User: The target is acetone carboxylase from Microbacteriaceae, possibly just one domain of it.

Target sequence: MSLLGWGSEPAAPQCSRAGCREDARWNVNWRNPRIHGLERVKVWLACDEHRDYLEGYLAARDFPVVVTPLGEAVDIVPDSTGGAG

Starting minibinder: SPEIRYHERKIRQVERVIKIFKRILAKLKSPEKRRKVKENLALADETLLLLKQVISEAKQIPPEHAVLHFALAQSYLNDIEEVFDAMINVINN

Model: All structures and binding effects here are computer predictions, not measurements.

User: With the starting design as the template, what does L72M do?

Model: Leu72, on binder helix 3, sits against the target's Trp30, Tyr57 and Phe63. The mutant underperforms in silico and is dropped. No reliable pose emerges, but flexible methionine may fill this aromatic patch less snugly than branched leucine.

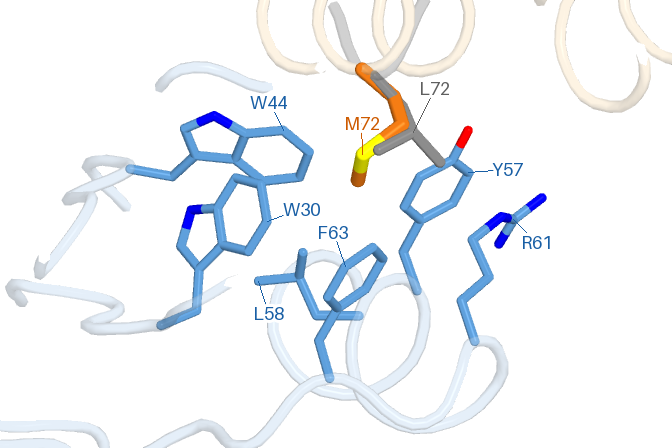
L72M is shown near target Trp30, Tyr57 and Phe63, with the old side chain gray, the new one orange and target residues blue. Dashes in these pictures mark polar contacts in a single prediction; the description keeps to bonds found in a majority of the models.

User: What about E46L?

Model: Glu46, on binder helix 2, lies against target Arg34 and forms a salt bridge with it. This substitution outperforms the template in silico and is carried forward. Leucine keeps the contact without the charge, the pose shifts, and binder Asp79 now touches target His36. Nonpolar packing along the arginine may be worth more here than the ion pair.

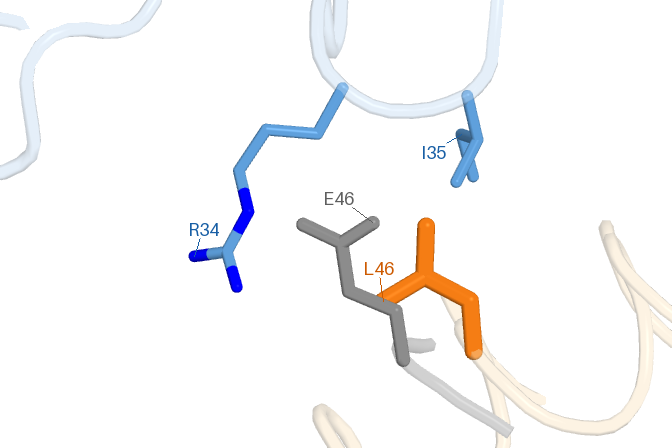
E46L is shown beside target Arg34 and Ile35.

User: How does E82S fare?

Model: Binder Glu82, on helix 3, forms a salt bridge with target Arg40. In silico, the mutant underperforms, so glutamate stays. Serine hydrogen-bonds to the same arginine, but a short neutral group probably cannot replace the charge attraction.

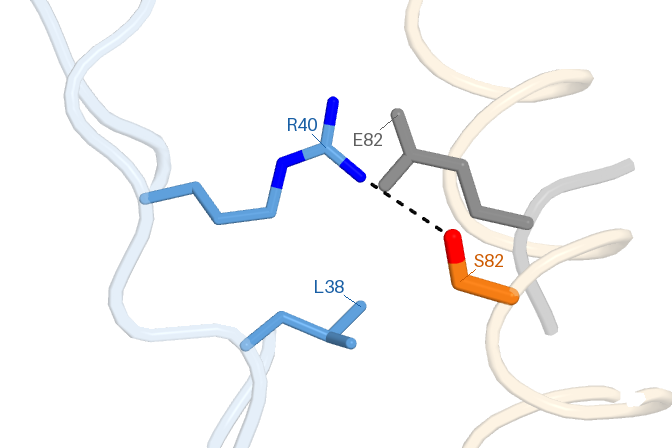
E82S appears with target Leu38 and Arg40.

User: And T47K together with L68P?

Model: Binder Thr47, on helix 2, touches target Ile35, while Leu68, on helix 3, nestles among target Trp44, Tyr53, Leu54 and Tyr57. The pair underperforms in silico and is set aside. Lys47 still meets Ile35, but Pro68 retains only the tyrosines. Elsewhere, binder Leu43 loses Ile35, although Leu72 reaches target Arg61 and binder Tyr76 hydrogen-bonds to target Asn32. Proline's smaller reach and poor helix compatibility are plausible causes, though neither substitution is tested alone.

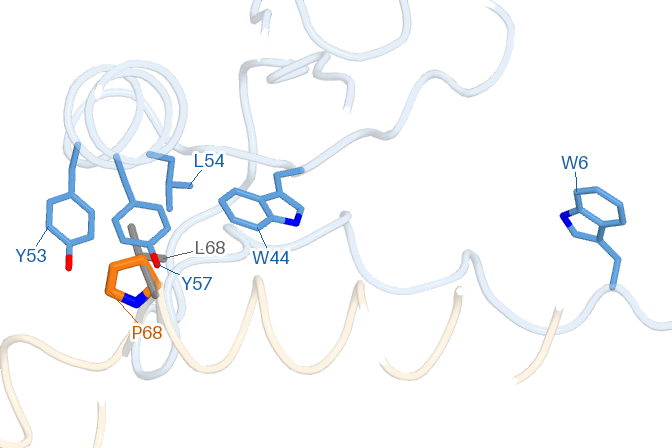
L68P is shown among target Trp44, Tyr53, Leu54 and Tyr57.

User: What happens with L72Q?

Model: This replaces the binder leucine facing target Trp30, Tyr57 and Phe63. It underperforms the template by a wide margin in silico and cannot be placed with confidence. A polar amide probably suits these rings even less than methionine, which is at least hydrophobic. Leu72 stays.

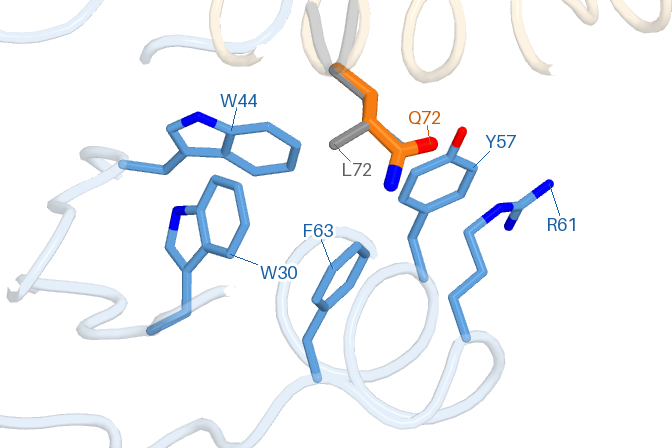
L72Q is overlaid on the template's pose near target Trp30, Tyr57 and Phe63.

User: What of Y6F with L50I?

Model: Binder Tyr6, on helix 1, has no lasting target contact, and Leu50, on helix 2, leans on target Arg34. The mutant underperforms heavily in silico and is discarded. Phe6 remains off the interface and Ile50 still touches Arg34, so the contacts do not explain the drop.

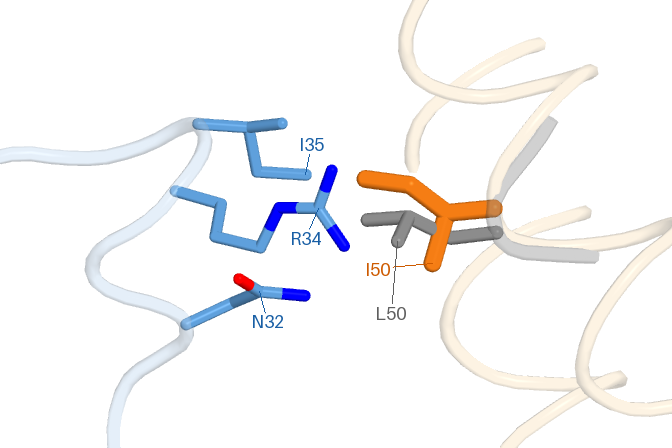
L50I appears beside target Asn32, Arg34 and Ile35.

User: Suppose A71K is combined with D79G.

Model: Both lie on binder helix 3. Ala71 touches target Trp44, while Asp79 contacts target Ile35 and His36 and forms salt bridges with Arg40 and Lys42. In silico this combination greatly underperforms the template, which stands. There is no dependable pose. Glycine removes the acid and may loosen the helix, and lysine adds positive charge facing an already basic target, so either could be responsible.

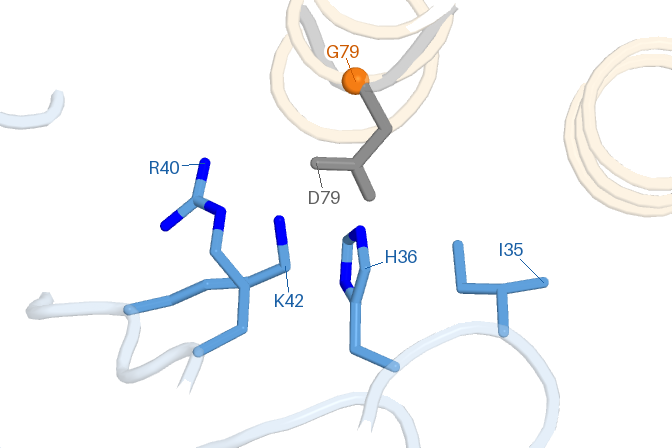
D79G is overlaid on the template's pose with target Ile35, His36, Arg40 and Lys42.

User: How about L50V and E82Q?

Model: Binder Leu50 rests against target Arg34, and binder Glu82 pairs with target Arg40. The mutant underperforms severely in silico, gives no trustworthy pose and is not kept. Glutamine, like serine, removes the charge at 82. Valine, like isoleucine, branches next to the backbone, which helices tend to disfavor. Both may contribute.

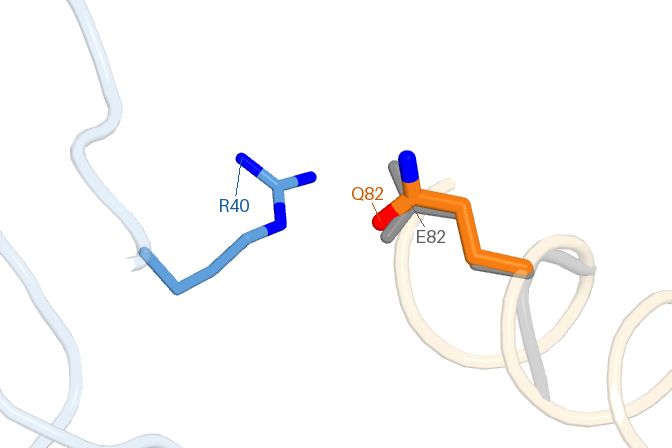
E82Q is laid onto the template's pose beside target Arg40.

User: What do Q74L and D79Q do together?

Model: Binder Gln74, on helix 3, makes no consistent target contact, whereas Asp79 engages target Ile35, His36, Arg40 and Lys42. They underperform by a large margin in silico, leaving the template unchanged and the mutant's pose uncertain. Both mutants lacking Asp79 fare badly, suggesting that its salt bridges matter, although each carries another substitution.

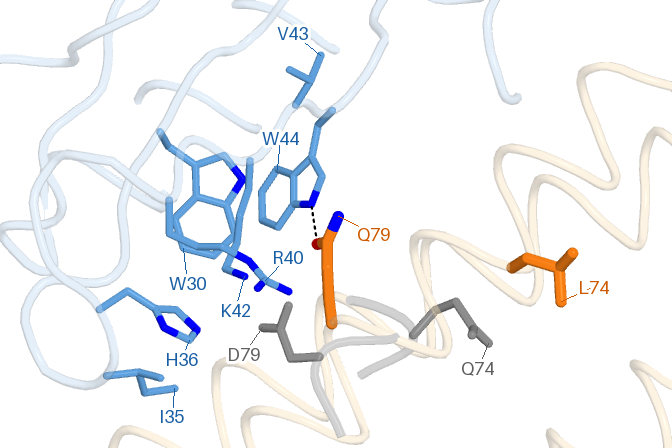
D79Q and Q74L are shown with target residues including Ile35, Arg40, Lys42 and Trp44.

User: And L50D with A71L?

Model: Binder Leu50 contacts target Arg34, and binder Ala71 contacts target Trp44. This mutant outperforms in silico and becomes the template. Asp50 stays against Arg34 and adds a salt bridge, while Leu71 spans Trp44 and target Ser16. Better charge matching and fuller packing are both plausible reasons, and their shares cannot be separated.

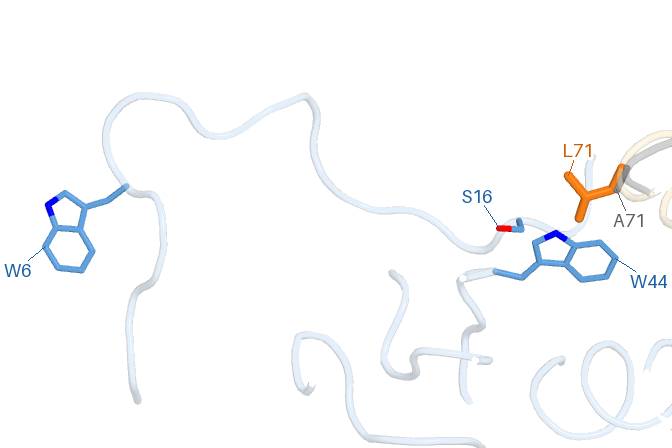
A71L appears with target Trp6, Ser16 and Trp44.

User: What about K38E plus S75D?

Model: Binder Lys38, on helix 2, has no stable target contact. Ser75, on helix 3, touches target Trp30 and hydrogen-bonds to target Lys42. The pair outperforms the template in silico, and both are carried forward. Asp75 keeps Trp30 and lies against Lys42 in a salt bridge, and binder Asp79 regains its salt bridge to target Arg40. Glu38 remains off the interface. The ion pairs are the likelier explanation, though a more negative binder overall may also suit this basic site.

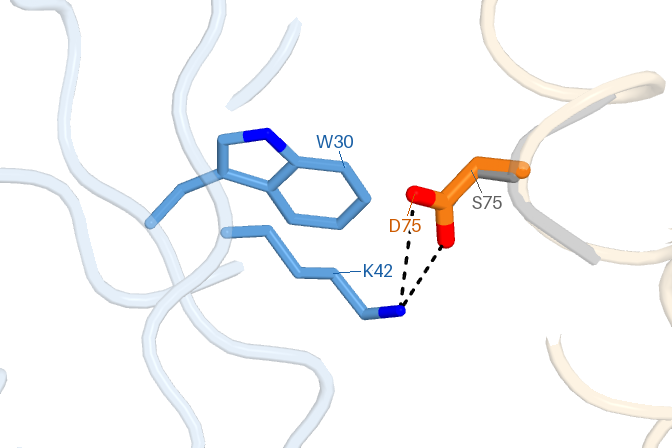
S75D is shown beside target Trp30 and Lys42.

User: How do L43Y and L46A fare?

Model: On binder helix 2, Leu43 meets target Ile35 and Leu46 meets target Arg34. In silico the mutant underperforms, so both leucines stay. Tyr43 still reaches Ile35, but Ala46 only grazes Arg34. Lost packing at 46 would fit the earlier gain from leucine, though tyrosine may share the blame.

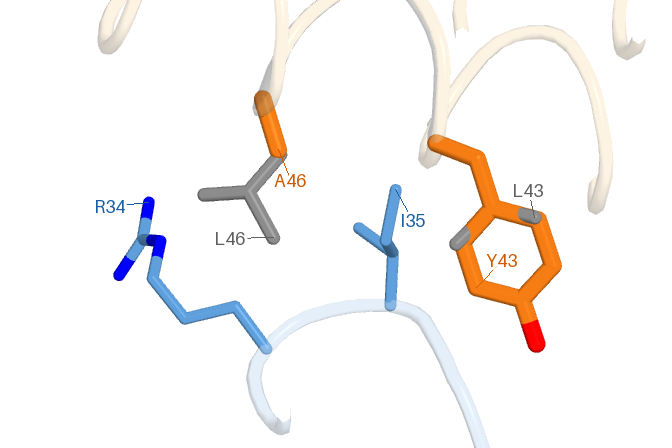
L43Y and L46A appear with target Arg34 and Ile35.

User: What happens with I24A and R34K in the binder?

Model: Neither Ile24, on helix 1, nor the binder's own Arg34, on helix 2, holds a contact with the target. The mutant roughly matches the template in silico and is not adopted. Ala24 and Lys34 also stay clear of the interface, which probably explains the tie.

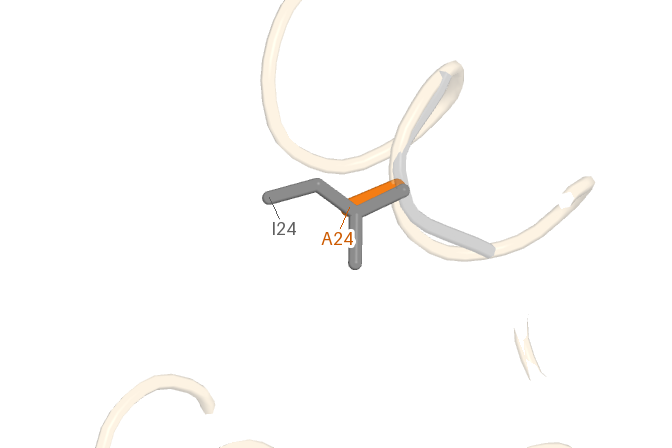
I24A is shown with no target residue close enough to draw.

User: And R34K alone?

Model: Binder Arg34 has no regular partner on the target. Performance in silico is essentially unchanged, and the template stays. Lysine finds no partner either, and the result argues against opposing effects having cancelled in the previous pair.

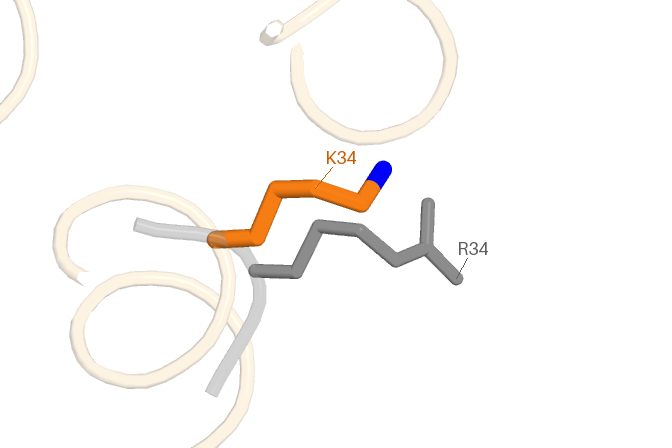
Binder R34K is shown without any target residue in drawing range.

User: What of R23E with K36I?

Model: Binder Arg23, on helix 1, and Lys36, on helix 2, both lack persistent target contacts. This mutant comes out about level in silico and is not retained. Neither replacement engages the target, so making the binder more negative does not seem sufficient in itself.

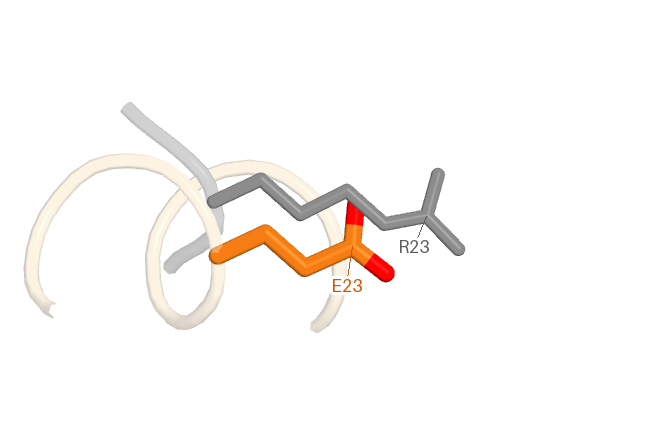
R23E appears with no target residue near enough to include.

User: How about E57L and H69F?

Model: Binder Glu57, on helix 2, forms a salt bridge with target Arg61. Binder His69, on helix 3, hydrogen-bonds to Arg61 and meets target Tyr57 through packing and a backbone hydrogen bond. The mutant underperforms sharply in silico and is dropped. Its pose is unresolved, but two nonpolar replacements would likely deprive Arg61 of its polar partners. Which matters more is unknown.

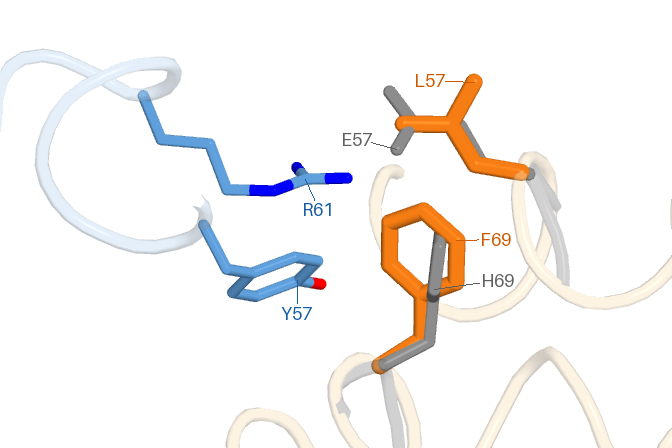
H69F and E57L are overlaid on the template's pose near target Tyr57 and Arg61.

User: What does I88V do?

Model: Ile88, on binder helix 3, makes no sustained target contact. The mutant performs on a par with the template in silico, so isoleucine stays. Valine is also outside the interface, where a small trim presumably matters little.

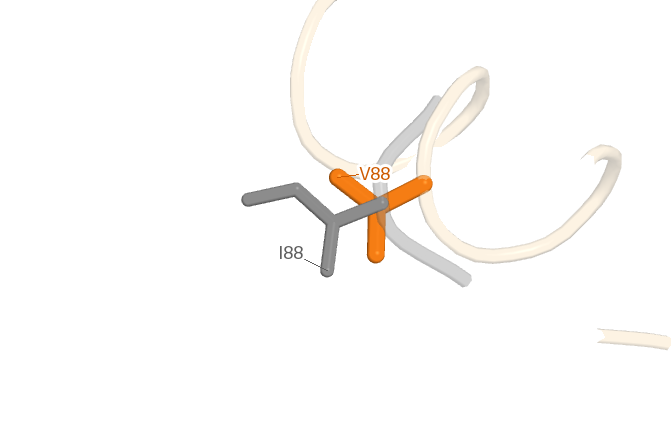
I88V is shown with no target residue nearby to draw.

User: And L46S?

Model: Binder Leu46 lies along target Arg34. Serine underperforms it in silico and is not kept. It hydrogen-bonds to Arg34, while binder Asp79 loses contact with target Ile35. Together with the glutamate and alanine results, this suggests that position 46 benefits more from nonpolar bulk than from a polar bond.

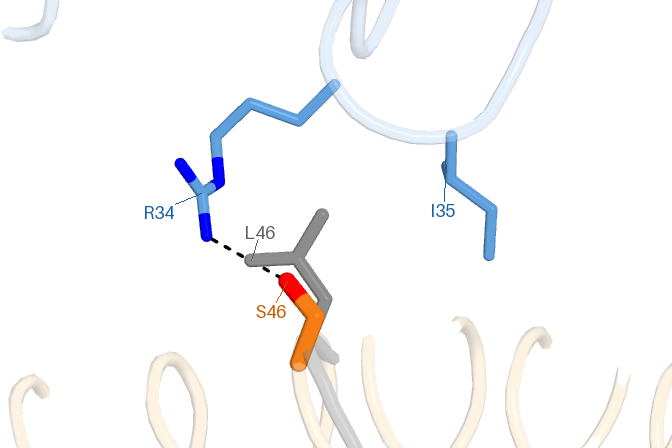
L46S appears beside target Arg34 and Ile35.

User: What about L71N?

Model: Binder Leu71 touches target Ser16 and Trp44. In silico, this substitution underperforms the template, so leucine remains. Asn71 still meets Trp44 and hydrogen-bonds to the backbone of Ser16, and binder His69 gains a hydrogen bond to target Tyr57. These bonds may not repay the cost of taking an amide out of water and giving up leucine's hydrophobic surface.

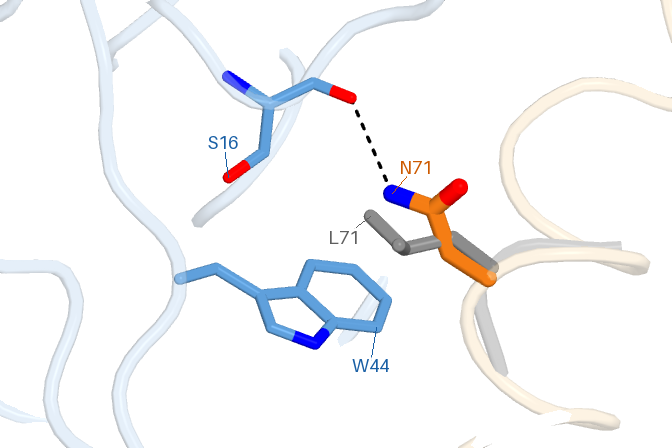
L71N is shown with target Ser16 and Trp44.

User: Which design is best overall?

Model: The template carrying K38E, E46L, L50D, A71L and S75D. It far outperforms the starting design in silico, and its interface is predicted with confidence.

Final sequence: SPEIRYHERKIRQVERVIKIFKRILAKLKSPEKRRKVEENLALADLTLLDLKQVISEAKQIPPEHAVLHFLLAQDYLNDIEEVFDAMINVINN

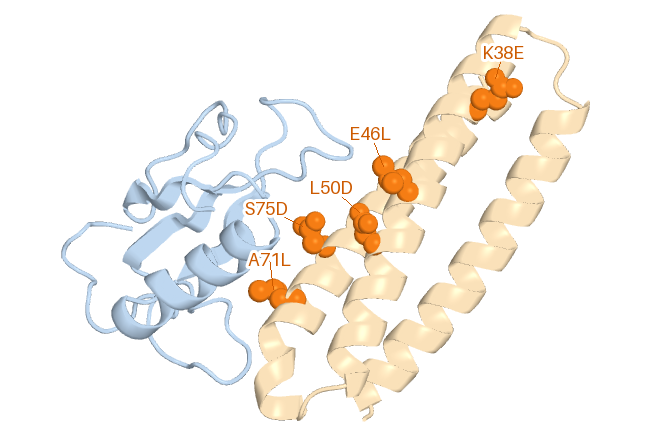
The final complex is shown with the target pale blue, the binder pale orange and side chains that differ from the start as orange spheres.

User: What does this target want from a binder?

Model: The predictions favor leucines against the target's aromatic surface and acids facing its basic residues, presented by binder helices 2 and 3. On helix 3, Leu68 covers target Tyr53, Leu54 and Tyr57; Leu71 meets target Ser16 and Trp44; and Leu72 sits among target Trp30, Trp44, Tyr57, Arg61 and Phe63. Binder Val67 adds contact with target Arg17 and Ala18. Further along, binder Asp75, Asp79 and Glu82 pair with the patch formed by target Lys42 and Arg40.

On helix 2, binder Leu43 touches target Ile35, while target Arg34 appears best served by leucine packing from position 46 and an aspartate at 50. A nearby arginine therefore does not call for an acid at every position. Target Arg61 has polar partners in binder Glu57 and His69.

The predictions disfavor methionine or glutamine at 72, small polar residues at 46 and 71 even when they add hydrogen bonds, and losing the acid at 82. On the less certain evidence of paired substitutions, they also disfavor proline at 68, isoleucine or valine at 50, removing Asp79, and making 57 and 69 nonpolar together. Mutants altered only outside the interface show little change in predicted binding.